Replacements in a minibinder against a molybdopterin-dependent oxidoreductase

The target is a molybdopterin-dependent oxidoreductase from Chitinophaga terrae.

Target sequence: MKPLLLLSLLISPFCLLAQQQPVLKIKGSVKTELTLSAADLQRMPRATATIKEHDGKDYTFSGVPVQAVLEAAGAPVGKQLNKATLNTCLLIRCADGYQVAYSLAELDSSFTNNVAIIADQVNGQPLPGNRGPFRFIMPGEKKLARSAFKLEELIVVSIKE

Starting binder sequence: MEEELKKLREFLSKIEDPEELVKIFEEIAEIFIKEFKEAVKKGEDTEEIIDLSDKVYEIFKELIKERKPSEEVKKIFLLAMNKMRFVLQ

Here is the predicted structure of the unmutated complex.
Amino acid sequence: MKPLLLLSLLISPFCLLAQQQPVLKIKGSVKTELTLSAADLQRMPRATATIKEHDGKDYTFSGVPVQAVLEAAGAPVGKQLNKATLNTCLLIRCADGYQVAYSLAELDSSFTNNVAIIADQVNGQPLPGNRGPFRFIMPGEKKLARSAFKLEELIVVSIKE
Amino acid sequence: MEEELKKLREFLSKIEDPEELVKIFEEIAEIFIKEFKEAVKKGEDTEEIIDLSDKVYEIFKELIKERKPSEEVKKIFLLAMNKMRFVLQ
């Protein structure tokens, strides 16, 4: 019997049983890197955001304001978003490698009335399985490309020259 | 559906060149983009198109990874996936 075949039989059941629960990771230029479960997000401040989907209809998502997640990690928010930190950005990564970037200013209540959220529900229900468990909702845009589904990581980046 | 995905995987498994696999994925991604845009135009449900695209992507990702692709091939594969996701969002 080949050693690789035997090893594969021993490992496969454990890998299937030990599948990692979905989490949201916050890292990069932050004071404290975070790994947030769905339960952790449910205990944070909640907000809603509405976007128009491809069918032309409005859908209301609920979740945690992106600014609140950034604040919990100690990223620059509010008054800390100033002349020394205004060139700070957020890169998001999704489970399949999709990436989007934002300035921190466009995500901050000091600069916009627009409330971007990390959503875990749509119209009071969990996100569809192929779009969940988390979706970044960036309301007020003409395209859906920055409202990325299967959200996995928030990476705070200080742009350097 | 599962039977068709199994046949696709069997066919793709015969291709050893990861660059060829990426080129095939680029063509399939364009088909998904076209089918998605048609479904949106007709007011049809797009959920099945998204679901199938996810399953097809995972097959290509696994097979391409097994061929130990160059960094350039990895980048082209990622760009093809991003093009599809940009539309399918």

All structures and outcomes here are computed predictions, judged at the binding interface, and none is measured.

The first variant changes the binder's Phe36 to Asp, Asp54 to His and Gln89 to Lys. Computed binding goes down. In the starting design, Phe36 rests against target His54, Asp54 forms a salt bridge with target Lys150, and Gln89 lies against target Ala145, Ala148 and Phe149. The variant has no reliable pose, so the fate of these contacts is unknown. The starting design remains the parent sequence.

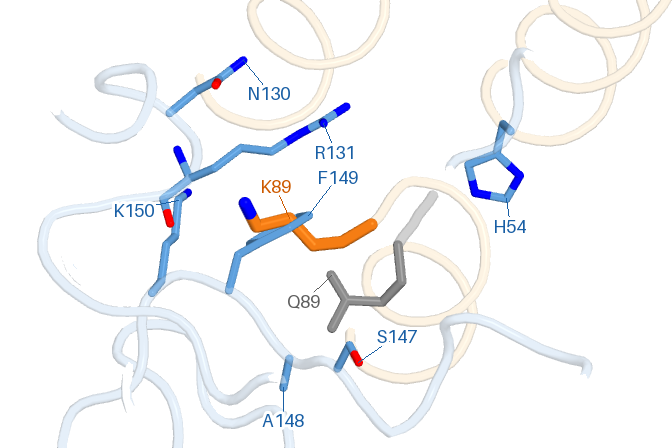
Gln89 to Lys is overlaid on the earlier pose near target Ser147, Ala148 and Phe149, with the old side chain gray, the new one orange and target residues blue. Here and below, any dashes link polar atoms that lie close in one sampled model; the text follows the consensus of the predictions, so the two can differ.

Next, binder Asn82 goes to His and Gln89 to Asn, and computed binding goes up. On helix 4, His82 keeps the contact with target Tyr98 and also reaches Gln99, hydrogen bonding to its backbone. At the C-terminus, where glutamine only packed, Asn89 hydrogen bonds to the target backbone at Leu144, Ser147 and Phe149, while its own backbone bonds to target Arg135. The shorter amide seems well matched to this loop, though either replacement could account for the gain. Both enter the parent sequence.

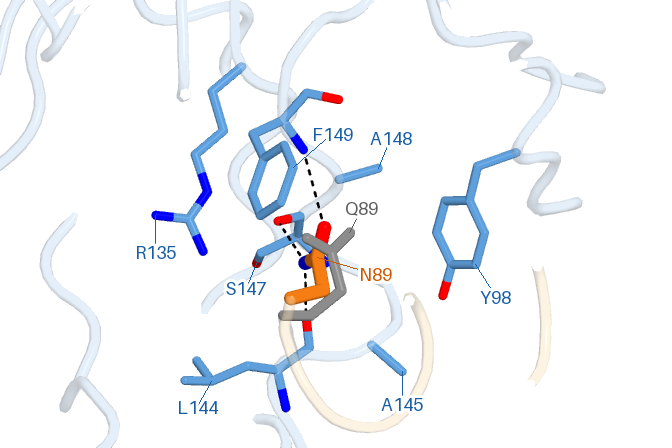
Gln89 to Asn is shown in the new pose among target Arg135, Leu144, Ser147 and Phe149.

With binder Leu52 to Tyr and Arg85 to Glu, computed binding goes down. Arg85 forms a salt bridge with target Asp96, packs against Tyr98 and Phe149, and hydrogen bonds to the Phe149 backbone. Glu85 holds none of these, and the binder sits differently. Position 52 makes no lasting contact either way, so the missing arginine is the likelier cause. Neither replacement is kept.

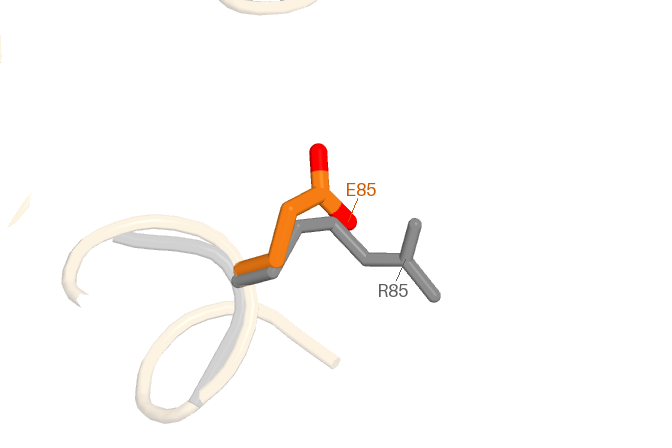
Arg85 to Glu is shown in the new pose, with no target residue near enough to draw.

Binder Phe32 to Tyr, His82 to Tyr and Phe86 to Gln together send computed binding far down. Phe32 is outside the interface, but His82 engages target Tyr98 and Gln99, and Phe86 covers target Lys143 and Ala145. Disturbing these helix 4 contacts may be the problem, although no dependable pose emerges to show it. The parent sequence stands.

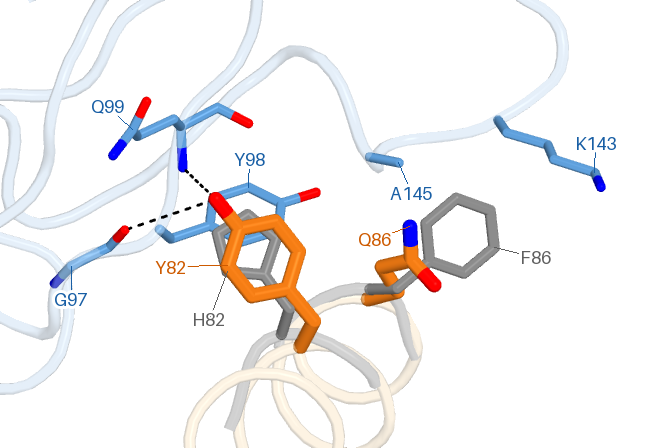
His82 to Tyr and Phe86 to Gln appear with target Tyr98, Gln99, Lys143 and Ala145.

The next variant takes binder Phe36 to Ala, Val40 to Ile and Asp54 to Gly. Computed binding stays about level. Ala36 no longer reaches target His54, though Ile40 does, and Gly54 gives up the salt bridge to target Lys150. Meanwhile, the backbone of binder Val87 bonds to target His54, and binder Asn89 trades its bonds to target Leu144 and Ser147 for contact with Tyr98. Gains and losses may cancel. The variant is set aside.

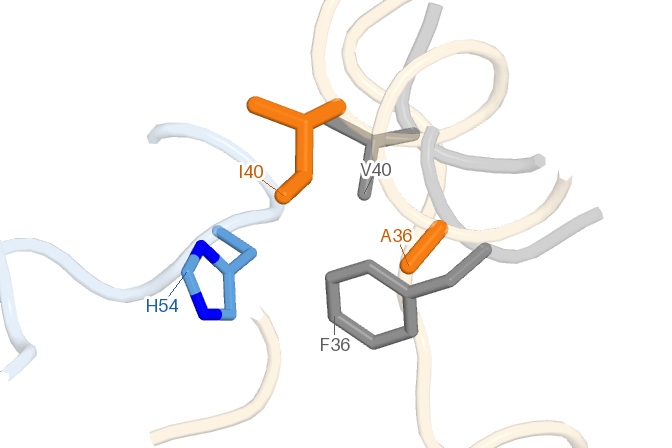
Val40 to Ile and Phe36 to Ala are drawn beside target His54.

Changing binder Met1 to Phe, Glu48 to Asp and Arg85 to Gln drives computed binding sharply down. No trustworthy pose is found. Of the original residues, only Arg85 has a steady hold on the target, and a shorter, neutral glutamine cannot reproduce its salt bridge with target Asp96. The parent sequence is unchanged.

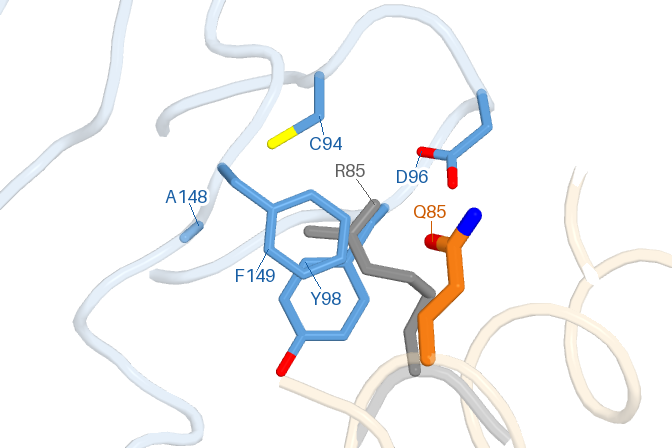
Arg85 to Gln is overlaid on the earlier pose near target Asp96, Tyr98 and Phe149.

Binder Glu2 to Ile, Tyr57 to Phe and Leu78 to Thr leave computed binding much the same. Phe57 still packs against target Asp96 but lacks the hydroxyl that bonded to its backbone. Thr78 drops a glancing contact with target Gly97, position 2 stays clear of the target, and binder His82 loses its bond to target Gln99. These contacts appear dispensable in this combination. Nothing is carried forward.

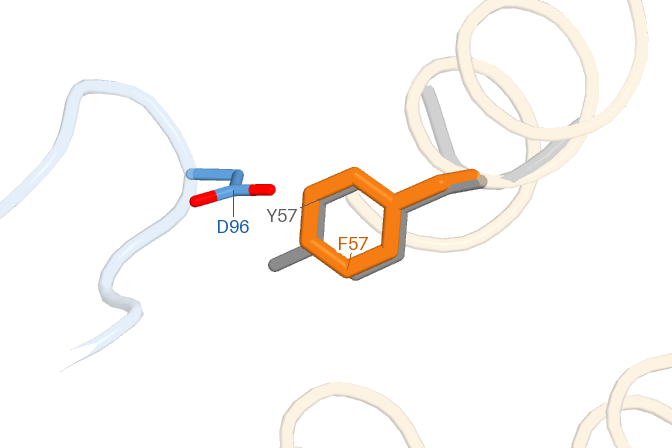
Tyr57 to Phe is shown against target Asp96.

When binder Asp51 goes to Gly, Leu52 to Ala and Arg85 to Lys, computed binding goes down steeply. The pose is uncertain. Asp51 only grazes target Asn130 in the parent sequence, and Leu52 has no steady partner. Lysine keeps the charge of Arg85 but lacks its flat guanidinium group, which may be needed to engage target Asp96 and Phe149 together. Glycine could also weaken helix 3. The variant is dropped.

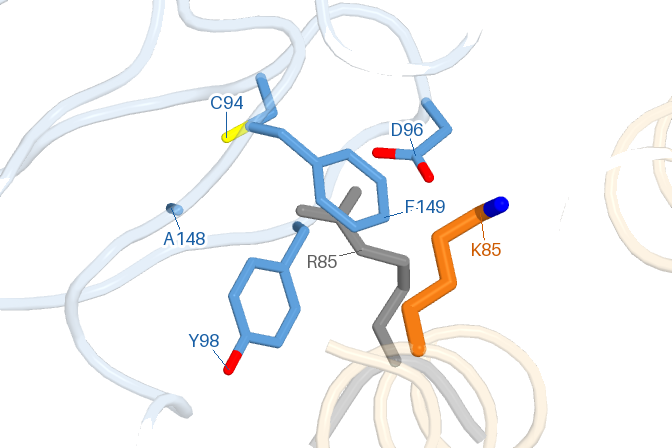
Arg85 to Lys is placed on the earlier pose beside target Asp96, Tyr98 and Phe149.

Another variant carries binder Glu48 to Asp, Asp51 to Asn and Asn89 to Leu. Computed binding goes far down. Positions 48 and 51 have little or no contact in the parent sequence, whereas Asn89 bonds to the backbone of the target loop from Leu144 to Phe149. Leucine is similar in size but has no polar side-chain atoms, a plausible explanation that the unreliable pose cannot confirm. The parent sequence stays.

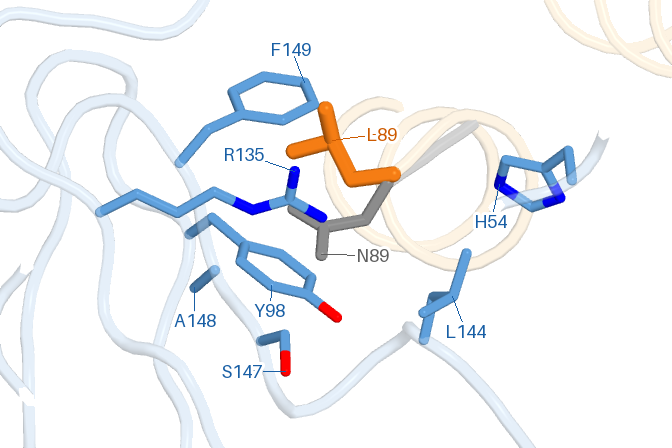
Asn89 to Leu is overlaid on the earlier pose among target Arg135, Leu144, Ser147 and Phe149.

Binder Val40 to Ile, Asp54 to Asn and Phe77 to Tyr come next, and computed binding goes up. On helix 3, Asn54 exchanges the salt bridge for packing against target Lys150 and a hydrogen bond to the target Asn130 backbone, which its amide can donate and aspartate cannot. Ile40 stays on target His54, and Tyr77 has no steady contact. Binder Tyr57 gains a bond to target Ala95, and binder Asn89 gains bonds to target Tyr98 and Ala145 while losing that to Leu144. Binder Met81 slips off target Gly97 and Tyr98. The credit cannot be divided, and all three replacements join the parent sequence.

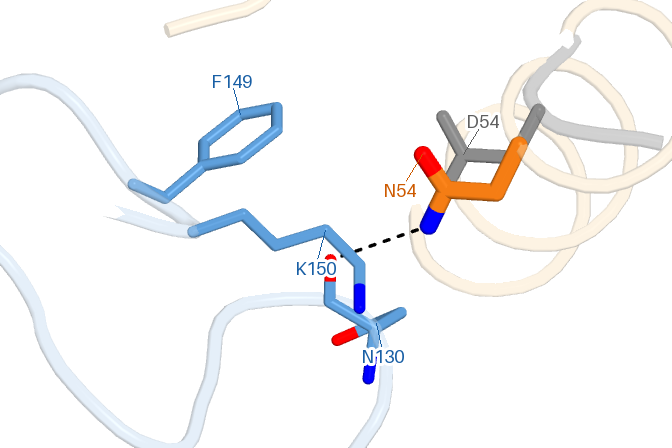
Asp54 to Asn is shown with target Asn130, Phe149 and Lys150.

Computed binding also responds to binder Leu12 to Ala, Thr46 to Ile and Met81 to Val: it goes up. Met81 touches just target Asp96, while Val81 packs against Tyr98 as well, so a compact, branched side chain may fit this strand surface better. Ile46 brushes target His54 in addition to Arg131, and position 12 is away from the interface. This variant becomes the parent sequence.

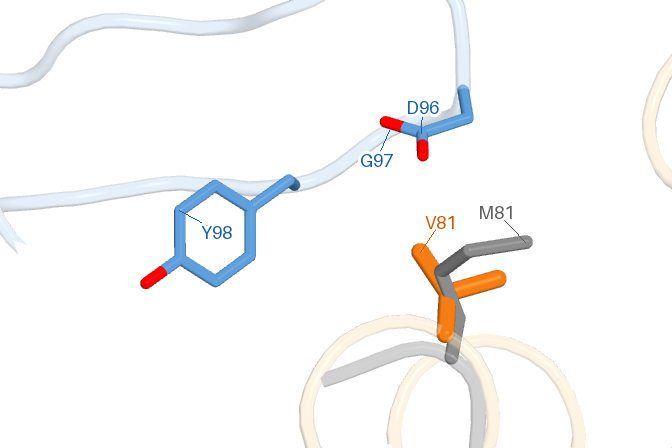
Met81 to Val is drawn against target Asp96, Gly97 and Tyr98.

With binder Ile40 to Asn, Asp51 to Phe and Asn54 to Thr, computed binding goes down. The new side chains still touch target His54, Asn130 and Lys150, respectively, but positions 51 and 54 no longer hydrogen bond to Asn130. Binder Asn89 also loses its packing on target Ala145. Packing seems a poor substitute for polar contact at Asn130, and the replacements are discarded.

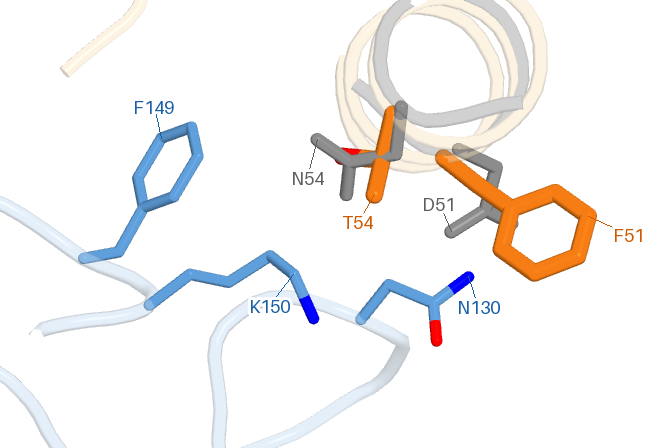
Asn54 to Thr and Asp51 to Phe appear near target Asn130 and Lys150.

The following variant changes binder Asp51 to Asn, Asn54 to Ser and His82 to Phe. Down goes computed binding. Asn51 preserves the bond to target Asn130, but the shorter Ser54 loses its own and scarcely reaches target Lys150. Phe82 covers target Tyr98 and Gln99 without the ring nitrogen needed to bond to the Gln99 backbone. Binder Tyr57 and Val81 lose some packing too, so the cost may be shared. The parent sequence is retained.

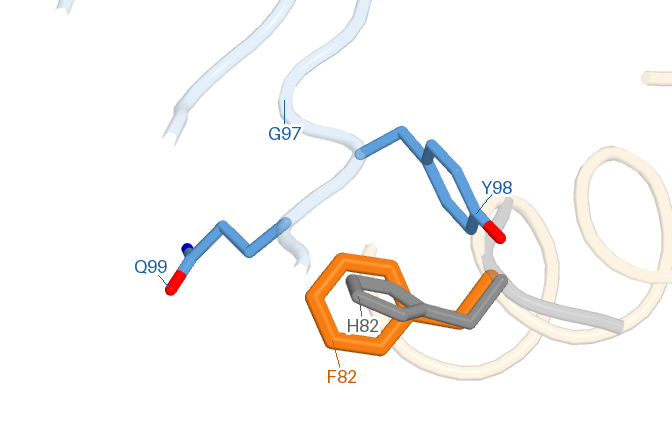
His82 to Phe is shown beside target Gly97, Tyr98 and Gln99.

Binder Val22 to Ala, Phe32 to Leu and Lys68 to Asn bring computed binding up. None of these positions has a steady target contact before or after. Binder Tyr77 gains a hydrogen bond to the target Asp96 backbone, while binder Asp51 stops packing against target Asn130. A small shift of the helices is possible, but the contacts do not really explain the gain. The parent sequence takes all three.

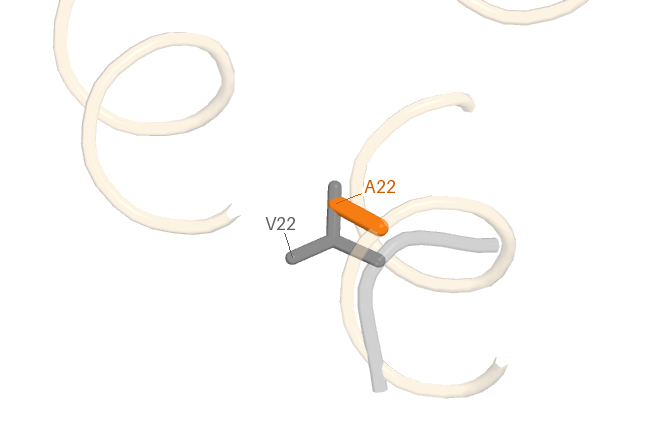
Val22 to Ala is shown with no target residue close enough to draw.

Binder Ile40 to Thr with Asn89 to Tyr sends computed binding far down. Thr40 loses touch with target His54. Tyr89 packs against target Leu144 and Phe149, and its backbone bonds to target His54, but the asparagine's bonds to Tyr98, Arg135, Ala145 and Phe149 are gone. Binder Arg85 shifts its packing from target Asp96 to Cys94. The ring probably cannot fit where the small amide did. Both replacements are left behind.

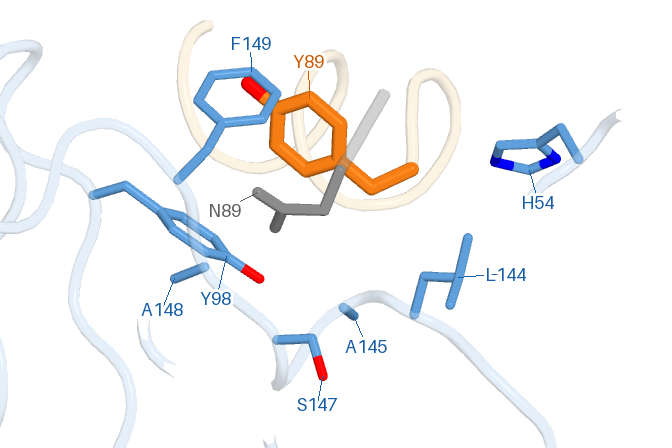
Asn89 to Tyr is drawn among target His54, Tyr98, Leu144 and Phe149.

For binder Glu47 to Gln and Asn89 to Leu, computed binding goes down heavily. No pose can be trusted. Glu47 hydrogen bonds to target Asn130 and forms a salt bridge with Arg131, for which glutamine lacks the charge. Leu89 again removes the amide facing the target loop, and its presence in both this and the earlier steep drop makes it the stronger suspect. The parent sequence holds.

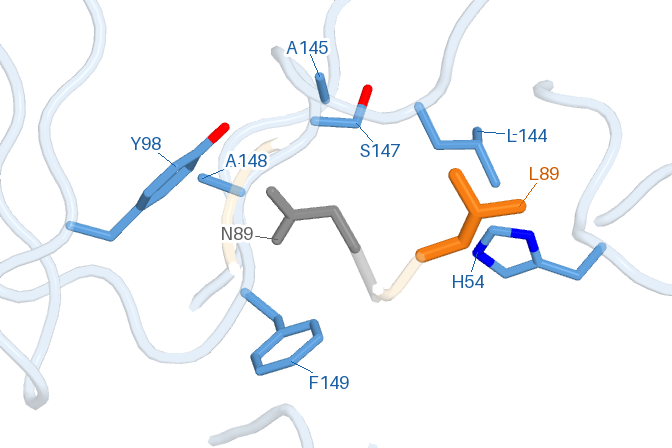
Asn89 to Leu is laid on the earlier pose near target Tyr98, Leu144, Ala145 and Phe149.

Binder Arg85 to Phe, Phe86 to Glu and Asn89 to Gln take computed binding far down, with no credible pose. Phe85 cannot form the salt bridge with target Asp96, Glu86 puts a charge where a ring covered target Lys143 and Ala145, and Gln89 restores the longer amide that only packed in the starting design. Any of these could contribute, and none is adopted.

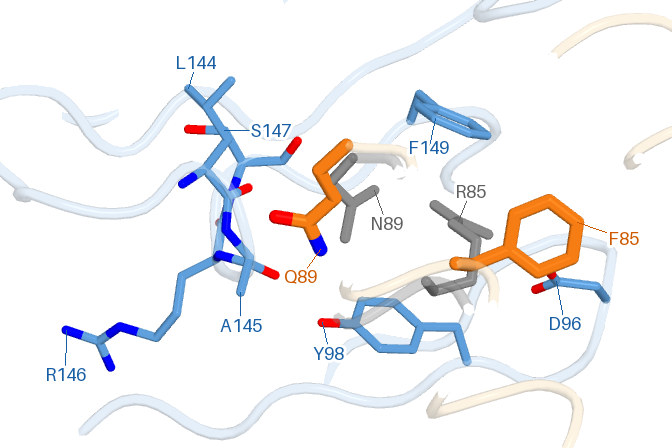
Asn89 to Gln and Arg85 to Phe are overlaid on the earlier pose near target Asp96, Tyr98, Ala145 and Phe149.

The best design is the parent sequence established by Val22 to Ala, Phe32 to Leu and Lys68 to Asn. It also carries Ala12, Ile40, Ile46, Asn54, Tyr77, Val81, His82 and Asn89. Its computed binding is far above that of the start, and its interface is predicted with confidence.

Final binder sequence: MEEELKKLREFASKIEDPEELAKIFEEIAEILIKEFKEAIKKGEDIEEIIDLSNKVYEIFKELIKERNPSEEVKKIYLLAVHKMRFVLN

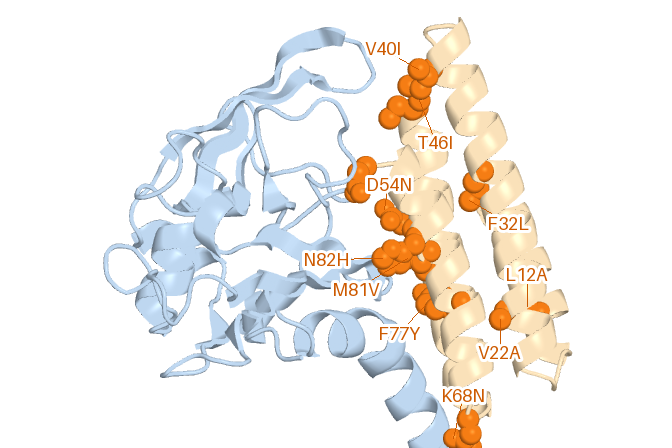
The final complex shows the target in pale blue and the binder in pale orange, with side chains that differ from the start as orange spheres.

The predictions favor a binder anchored by helix 4 and its C-terminus. They favor arginine at binder position 85, spanning target Asp96, Tyr98 and Phe149, and a short amide at 89, bonding to the target loop around Ala145 to Phe149. Around these, the preferred set is a compact Val81 on target Asp96 and Tyr98, a hydrogen-bonding His82 at target Gln99, and an aromatic Phe86 over target Lys143 and Ala145. On helix 3, binder Glu47, Asp51 and Asn54 supply polar partners for target Asn130 and Arg131, while nonpolar Ile40 on helix 2 rests on target His54. Binder Phe36 and the Tyr57 hydroxyl appear less essential.

Because replacements always come in groups, these preferences are inferences. The predictions argue most strongly against replacing binder Arg85, even with lysine, and against putting a longer, charged or hydrophobic side chain at 89. They also disfavor giving up hydrogen bonds to target Asn130 for packing alone.